# Edits to a minibinder against prefoldin subunit 1

## Sequences and site

Target, prefoldin subunit 1: MAAPVDLELKKAFAELQAKMVDTQQKVKLADLQIEQLSRVKKHANLTHGEITSLPESTRMFEGAGRMFILQSKGEISNQLLEKQKTADDKIKELEQKKTYLERSVKDAEDNIREMLMSRRAQ

Starting binder, 67 residues: QNEADSMSKEEFAKLLQTFLKFGSPDTLLEVLEYLEELAEDDEDDEFVRSAIKAFRKELRKRGLISQ

Backbone model:
Amino acid sequence: MAAPVDLELKKAFAELQAKMVDTQQKVKLADLQIEQLSRVKKHANLTHGEITSLPESTRMFEGAGRMFILQSKGEISNQLLEKQKTADDKIKELEQKKTYLERSVKDAEDNIREMLMSRRAQ
Amino acid sequence: QNEADSMSKEEFAKLLQTFLKFGSPDTLLEVLEYLEELAEDDEDDEFVRSAIKAFRKELRKRGLISQ
């Protein structure tokens, strides 16, 4: 009977469409977050380069609310390197999430294609 | 019973047309073949014919089918 198979196909397509829309939204959000983190990383890298050219005795102050905290060139350099590493780790996590989501959609689409091919072979 | 399956052919055809935005080339070709089989079974289904037209137009635009 063709009717039961058609209903199964309709359900599979509806579920795949919902999954694709959800995935596209999540991938778009991940891309925006990656872009933001990449800008943070680039800025930290440029700032680190400029600080590296300063004399080791240079006094630097970091704003902390209404106070300034004296920090050495080495302390600021380490903070900038850590900021870059943190951004890199978050970017890597987001890229892995995107890959998983895209693979999940592809697997669901492949399943539907196999259902269609199986109908034809009958 | 089949009396309750009076049709969402309109809804299904619309669902398949939205799939044009997402589907891979191989899957879209299989969907087109499925639609063409449906049209052979029900020649007067305007929604299926409209979906076929949309699929052919898009696939031809992408160069995935000739003519």

The site spans two target helices, where nonpolar Leu9, Phe13, Leu16, Met20 and Leu116 lie alongside charged Glu109, Arg113 and Arg120. Binder helix 1 mainly faces the stretch around target Phe13, helix 2 mainly faces the stretch from target Glu109 to Arg120, and helix 3 lies outside the interface.

All structures and outcomes here are computational predictions, and real binding may differ. Each round edits the best design so far, called the template, and is compared with it.

## Round 1: E33L

With E33L, predicted binding is weaker. Glu33, in binder helix 2, lies against target Arg120 and forms a salt bridge with it, whereas the leucine variant cannot be placed reliably on the target. Losing the charge pair plausibly matters in this template, which stays as it is.

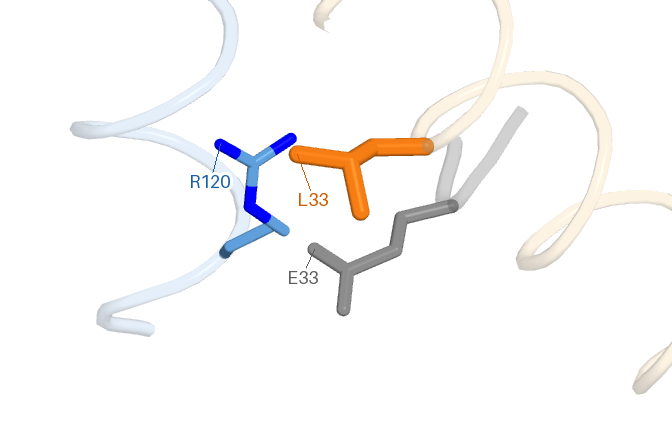
E33L beside target Arg120, with the old side chain in gray, the new one in orange and the target residue in blue. Only one of the repeated predictions is pictured each time, with dashes for its possible hydrogen bonds; the discussion ignores those that don't recur across predictions.

## Round 2: R49Q and K57R

R49Q and K57R together leave the ranking about the same and are not kept. Both lie in binder helix 3, and neither position contacts the target consistently before or after, which probably explains the tolerance.

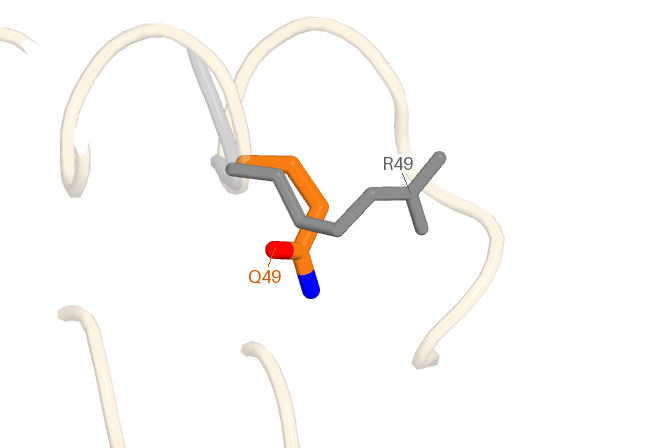
R49Q, with no target residue near enough to draw.

## Round 3: F19I

The F19I variant is expected to be a stronger binder and becomes the template. In binder helix 1, Phe19 touches target Phe13, Leu16, Met20 and Glu109, while Ile19 keeps only Phe13 and Leu16. The pose also shifts. Binder Ala4 and Ser6 gain backbone hydrogen bonds to target Lys10, the backbones of binder Met7 and target Ala3 pair up, and binder Phe12 leaves target Lys10 and Phe13. The smaller, branched side chain may let the binder settle differently while still covering the nonpolar patch.

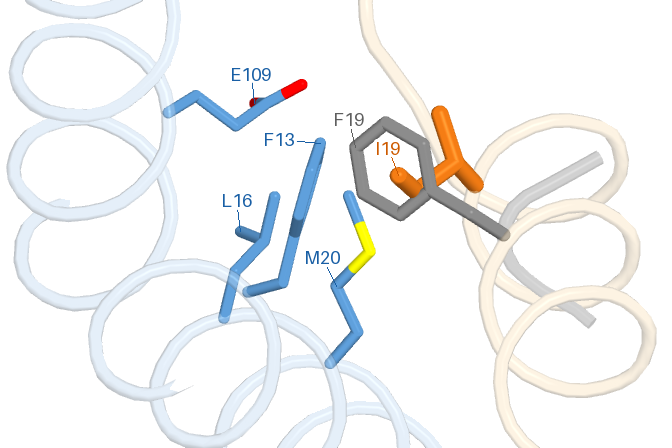
F19I with target Phe13, Leu16, Met20 and Glu109.

## Round 4: S6V and E37R

Predicted binding changes little with S6V and E37R, so the template stands. Binder loop position 6 trades its backbone hydrogen bond to target Lys10 for contact with target Ala2. In helix 2, Arg37 rests against target Arg120 as Glu37 does and adds a hydrogen bond to its backbone, but it also brings like charges together. These effects may cancel.

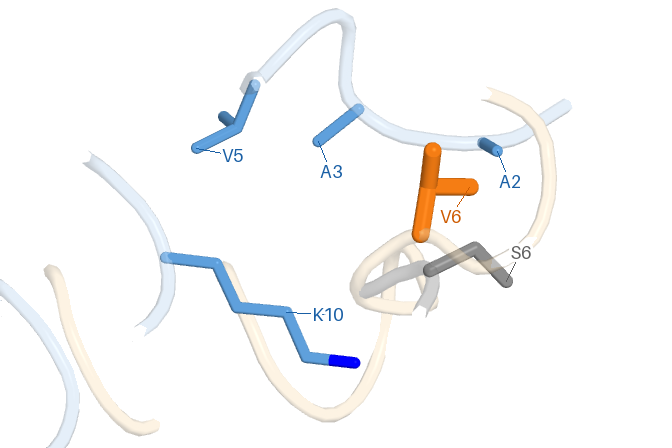
S6V with target Ala2, Ala3, Val5 and Lys10.

## Round 5: E33L

E33L, now made in the Ile19 template, ranks about level with it and is not adopted. The salt bridge to target Arg120 disappears, and binder Leu33 only grazes that residue. The contrast with round 1 suggests that the shifted pose depends less on this charge pair.

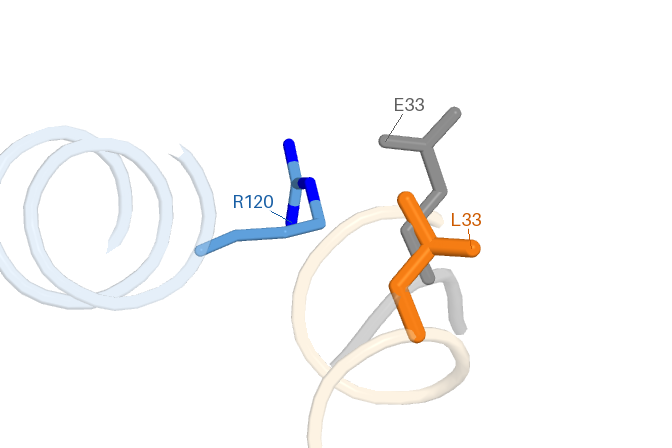
E33L with target Arg120.

## Round 6: Y34D

Y34D makes the modelled interaction much weaker and is discarded. Tyr34, in binder helix 2, lies against target Leu9 and Leu116 and hydrogen bonds to the backbone of target Pro4. The aspartate variant has no dependable pose, probably because a short, charged side chain is a poor partner for leucines.

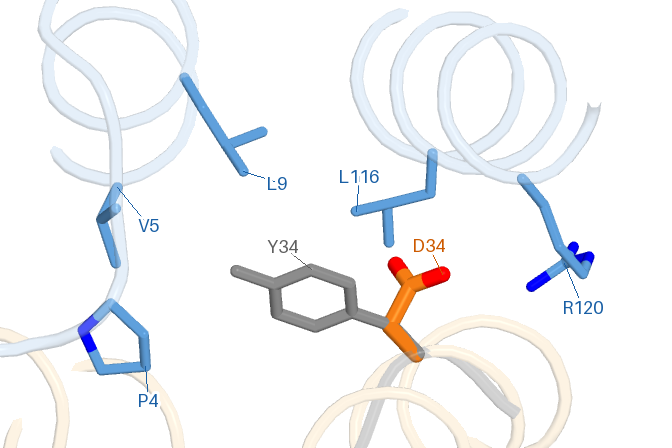
Y34D laid onto the template's pose, with target Pro4, Val5, Leu9, Leu116 and Arg120.

## Round 7: Y34H

The Y34H variant ranks far lower, and binder Tyr34 stays. Its well-defined contacts with target Pro4, Leu9 and Leu116 give way to an uncertain placement. Histidine is aromatic but smaller and more polar, so a ring alone seems insufficient here.

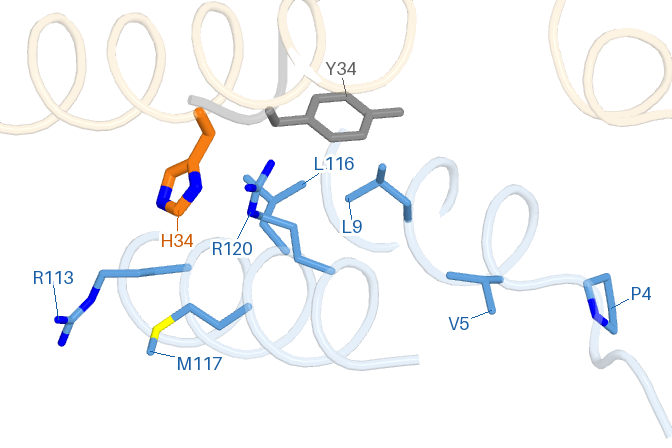
Y34H with target Pro4, Val5, Leu9, Arg113, Leu116, Met117 and Arg120.

## Round 8: F12M

F12M is expected to give a weaker binder and is not kept. In the template, Phe12 of helix 1 covers target Ala3, Pro4 and Val5, whereas Met12 merely brushes Val5. The binder's preceding loop also loses its backbone hydrogen bonds to target Ala3 and Lys10. A flexible side chain may support the target's N-terminal segment less well than a broad, rigid ring.

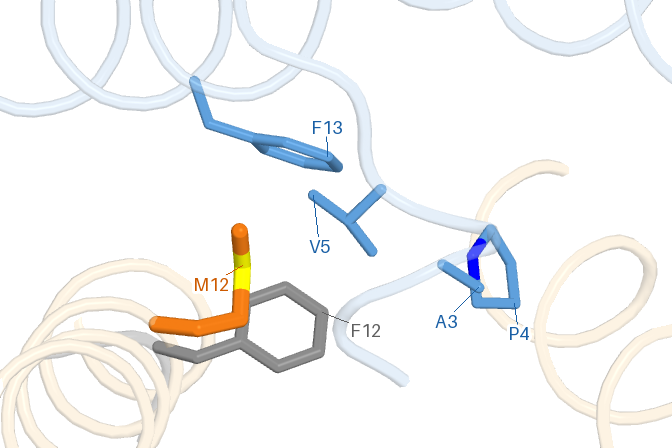
F12M with target Ala3, Pro4, Val5 and Phe13.

## Round 9: F12Q

Predicted binding is far weaker with F12Q, and the template is unchanged. The binder loses the ring that meets target Ala3, Pro4 and Val5, and no reliable complex emerges. Glutamine resembles methionine in length but is polar, so the larger penalty suggests that nonpolar character matters as well as shape.

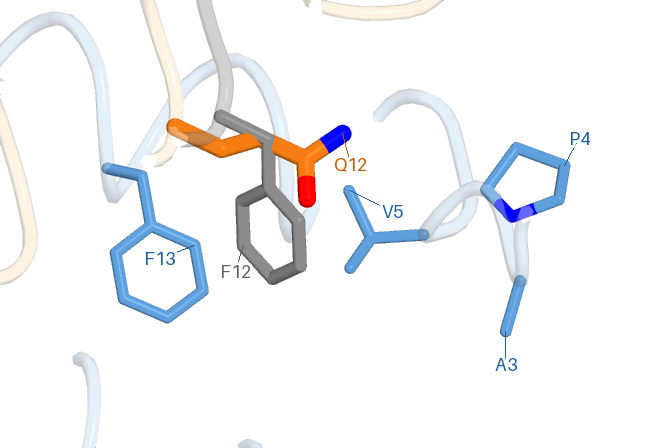
F12Q with target Ala3, Pro4, Val5 and Phe13.

## Round 10: L15Y and I19F

The design carrying L15Y and I19F ranks lower and is set aside. Both helix 1 side chains reach more of the target: binder Tyr15 adds Ala14 to the leucine's contacts with Phe13 and Gln17, and binder Phe19 adds Gln17 and Met20 to Phe13 and Leu16. Meanwhile, contacts with target Met1 and Ala3 are lost. Reversing round 3 could account for the decline, although the tyrosine's share is unknown.

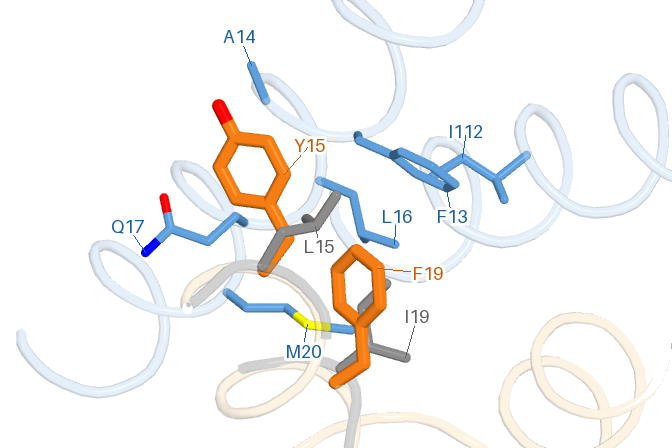
I19F and L15Y with target Phe13, Ala14, Leu16, Gln17, Met20 and Ile112.

## Round 11: E37Y

The modelled interaction is about as strong with E37Y, which is not carried forward. Binder Tyr37 preserves the glutamate's contact with target Arg120 and adds a hydrogen bond to the backbone of target Arg119. Position 37 apparently does not require a negative charge.

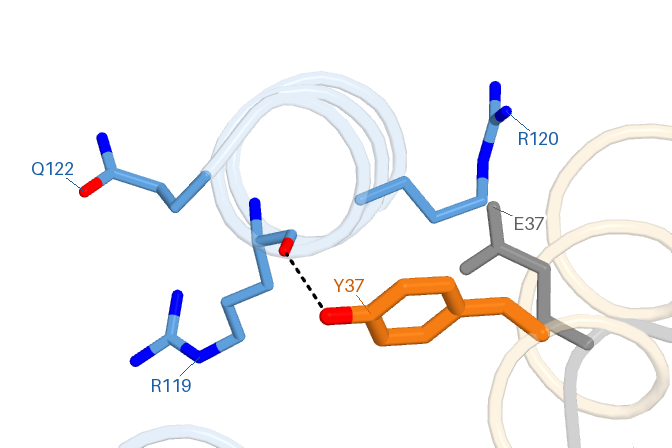
E37Y with target Arg119, Arg120 and Gln122.

## Round 12: I19V and E33Q

Combining I19V with E33Q makes predicted binding much weaker, and both are dropped. Binder Val19 still touches target Phe13 but no longer reaches Leu16. Binder Gln33 remains against target Arg120 without the salt bridge. Since that bridge is dispensable in round 5, the shorter side chain at 19 is the likelier cause, though the pair does not isolate it.

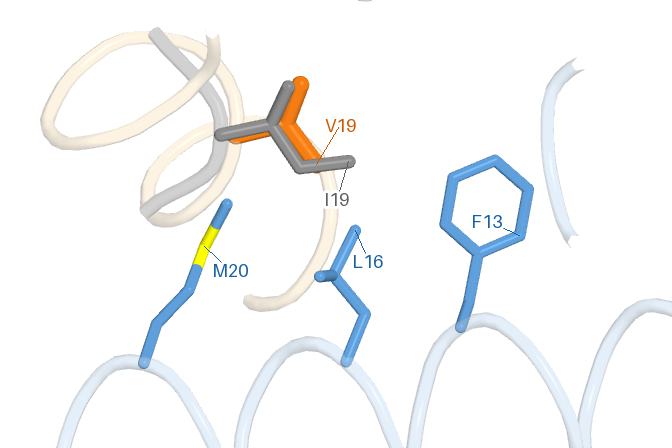
I19V with target Phe13, Leu16 and Met20.

## Round 13: V31A

V31A ranks far below the template and is rejected. Val31, in binder helix 2, makes only glancing contact with target Leu116, yet the alanine variant cannot be positioned with confidence. So slight a contact does not explain the loss. Valine may instead support the packing of the binder's own helices.

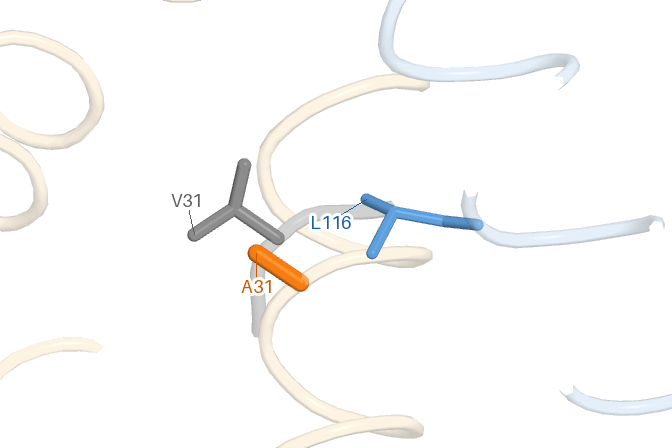
V31A with target Leu116.

## Round 14: F12Y and Y34M

With F12Y and Y34M, the design is expected to be a much weaker binder, so the template remains. Binder Phe12 normally meets target Ala3, Pro4 and Val5, and binder Tyr34 meets target Pro4, Leu9 and Leu116. The variant lacks a reliable pose. An added hydroxyl at 12, a missing ring at 34, or both could disturb this nonpolar packing.

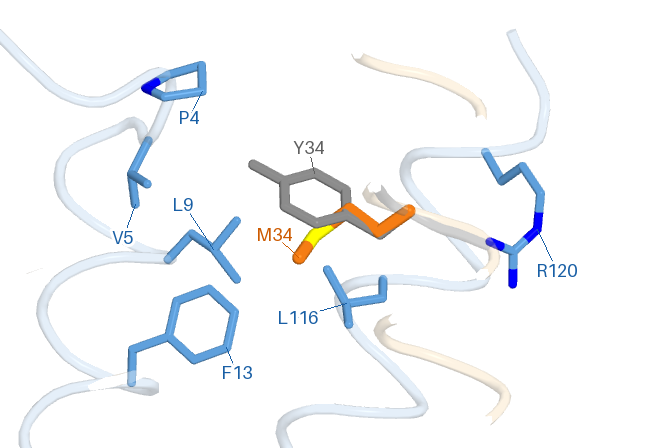
Y34M laid onto the template's pose, with target Pro4, Val5, Leu9, Phe13, Leu116 and Arg120.

## Round 15: V31M and E37D

V31M with E37D leaves predicted binding essentially unchanged, and neither is kept. Binder Met31 reaches target Phe13, where valine only skims target Leu116, and binder Asp37 turns simple contact with target Arg120 into a salt bridge. Binder Ile19, however, loses its contact with target Phe13, which may offset these gains.

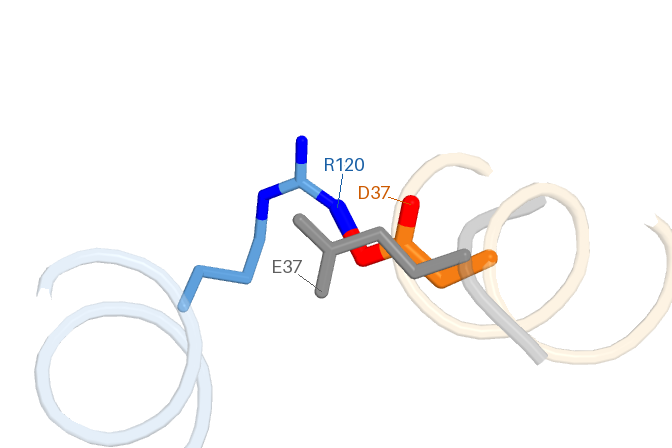
E37D with target Arg120.

## Round 16: M7A and E30K

The modelled interaction gets far weaker with M7A and E30K, which are discarded. In the template, loop residue Met7 contacts target Ala3 and Lys10. Glu30 of binder helix 2 lies against target Arg113, Leu116 and Met117 and forms a salt bridge with Arg120. The variant has no trustworthy placement. Repulsion between lysine and the target arginines is a plausible cause, but shortening Met7 may contribute.

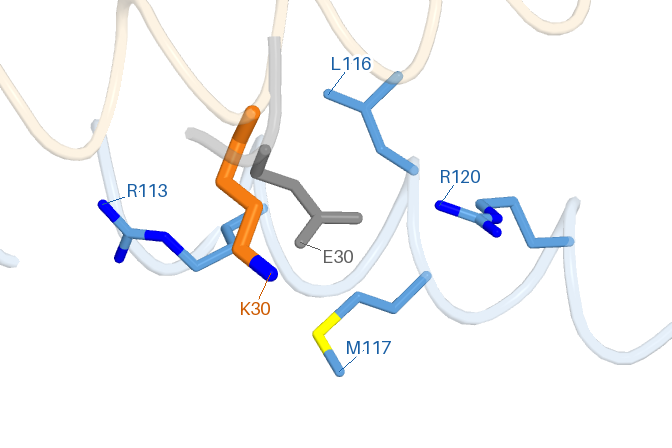
E30K with target Arg113, Leu116, Met117 and Arg120.

## Round 17: L15I and Y34F

The design carrying L15I and Y34F ranks higher and becomes the template. Binder Ile15 contacts target Phe13 and Gln17, as leucine does. Binder Phe34 gives up the hydrogen bond to target Pro4, keeps Leu9 and Leu116, and adds Val5 and Phe13. Binder Phe12 also regains target Phe13, while contacts with target Met1 and Ala3 are lost. Removing the hydroxyl may let the ring fit the nonpolar cluster better, but neither edit is tested alone.

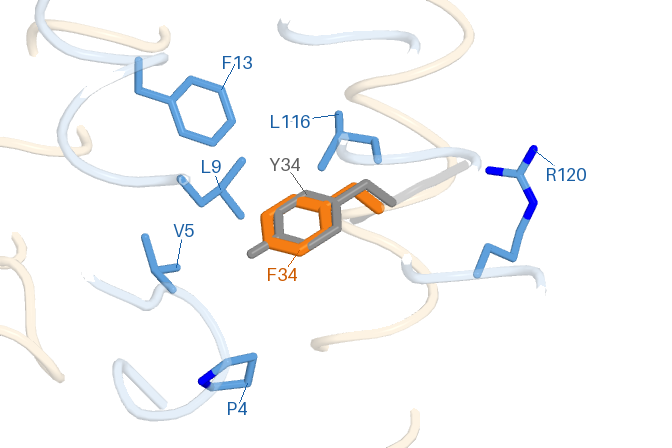
Y34F with target Pro4, Val5, Leu9, Phe13, Leu116 and Arg120.

## Round 18: S50R

S50R has no appreciable effect on the ranking and is not retained. Neither serine nor arginine at this position in binder helix 3 makes lasting contact with the target, so the added charge appears to matter little.

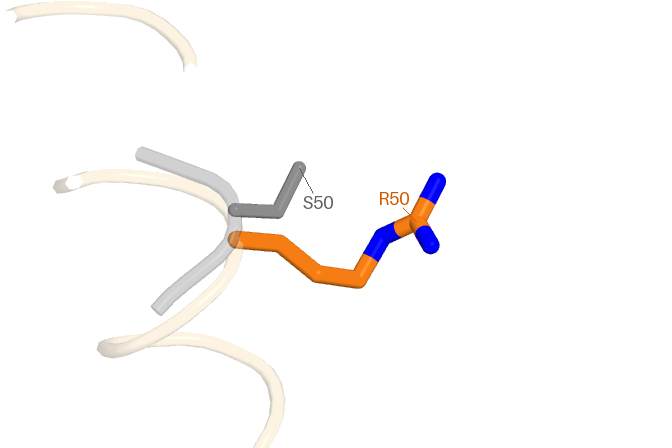
S50R, with no target residue near enough to draw.

## Round 19: A4L and D5P

With A4L and D5P, the design is expected to bind about as well as the template, which is retained. In the binder's N-terminal loop, position 4 loses a faint contact with target Leu7, and position 5 exchanges a light touch on target Val5 for packing against Asp6. These peripheral contacts seem to carry little weight.

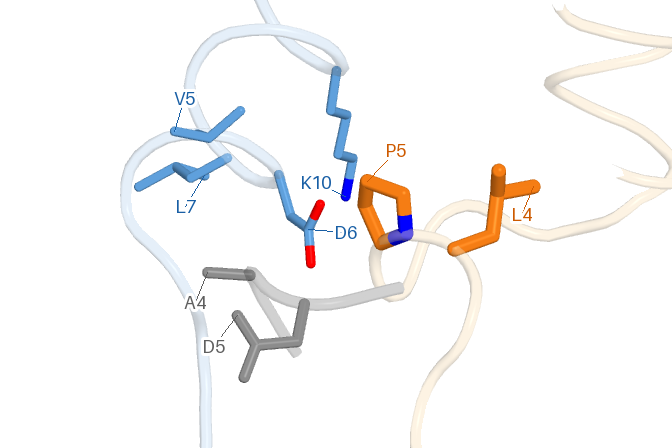
D5P and A4L with target Val5, Asp6, Leu7 and Lys10.

## Final design: L15I, F19I and Y34F

The best design overall comes from round 17. It ranks far higher than the starting binder, and its interface is predicted with confidence.

Final sequence: QNEADSMSKEEFAKILQTILKFGSPDTLLEVLEFLEELAEDDEDDEFVRSAIKAFRKELRKRGLISQ

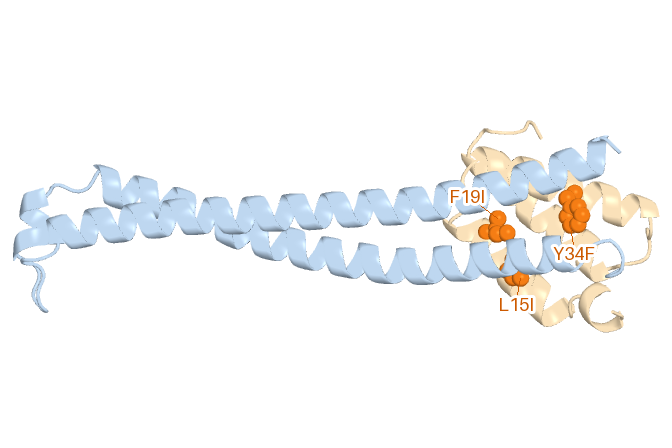
The final complex, with the target in pale blue, the binder in pale orange and the side chains changed by L15I, F19I and Y34F as orange spheres.

## What the target wants from a binder

The predictions favor well-fitted nonpolar side chains around target Phe13, which binder positions 12, 15, 19 and 34 all touch. The best combination has phenylalanine at 12 and 34 and isoleucine at 15 and 19. Fit seems to count for more than bulk at 19, where isoleucine outranks phenylalanine and a paired edit with valine fares poorly. Position 31 appears to need a nonpolar side chain larger than alanine.

Beside this cluster, the favored design keeps binder Glu30 and Glu33 paired with target Arg120, although the value of Glu33 depends on the template. Binder Ser24 and Thr27 hydrogen bond to target Glu109, and binder Phe22 covers target Met20, but no edit tests these three. Binder positions 4 to 6, position 37 and the sampled sites in helix 3 accept changes without evident benefit.

The predictions argue against methionine or glutamine at 12, aspartate or histidine at 34, alanine at 31 and, on the evidence of a paired edit, a positive charge at 30 facing the target's arginines.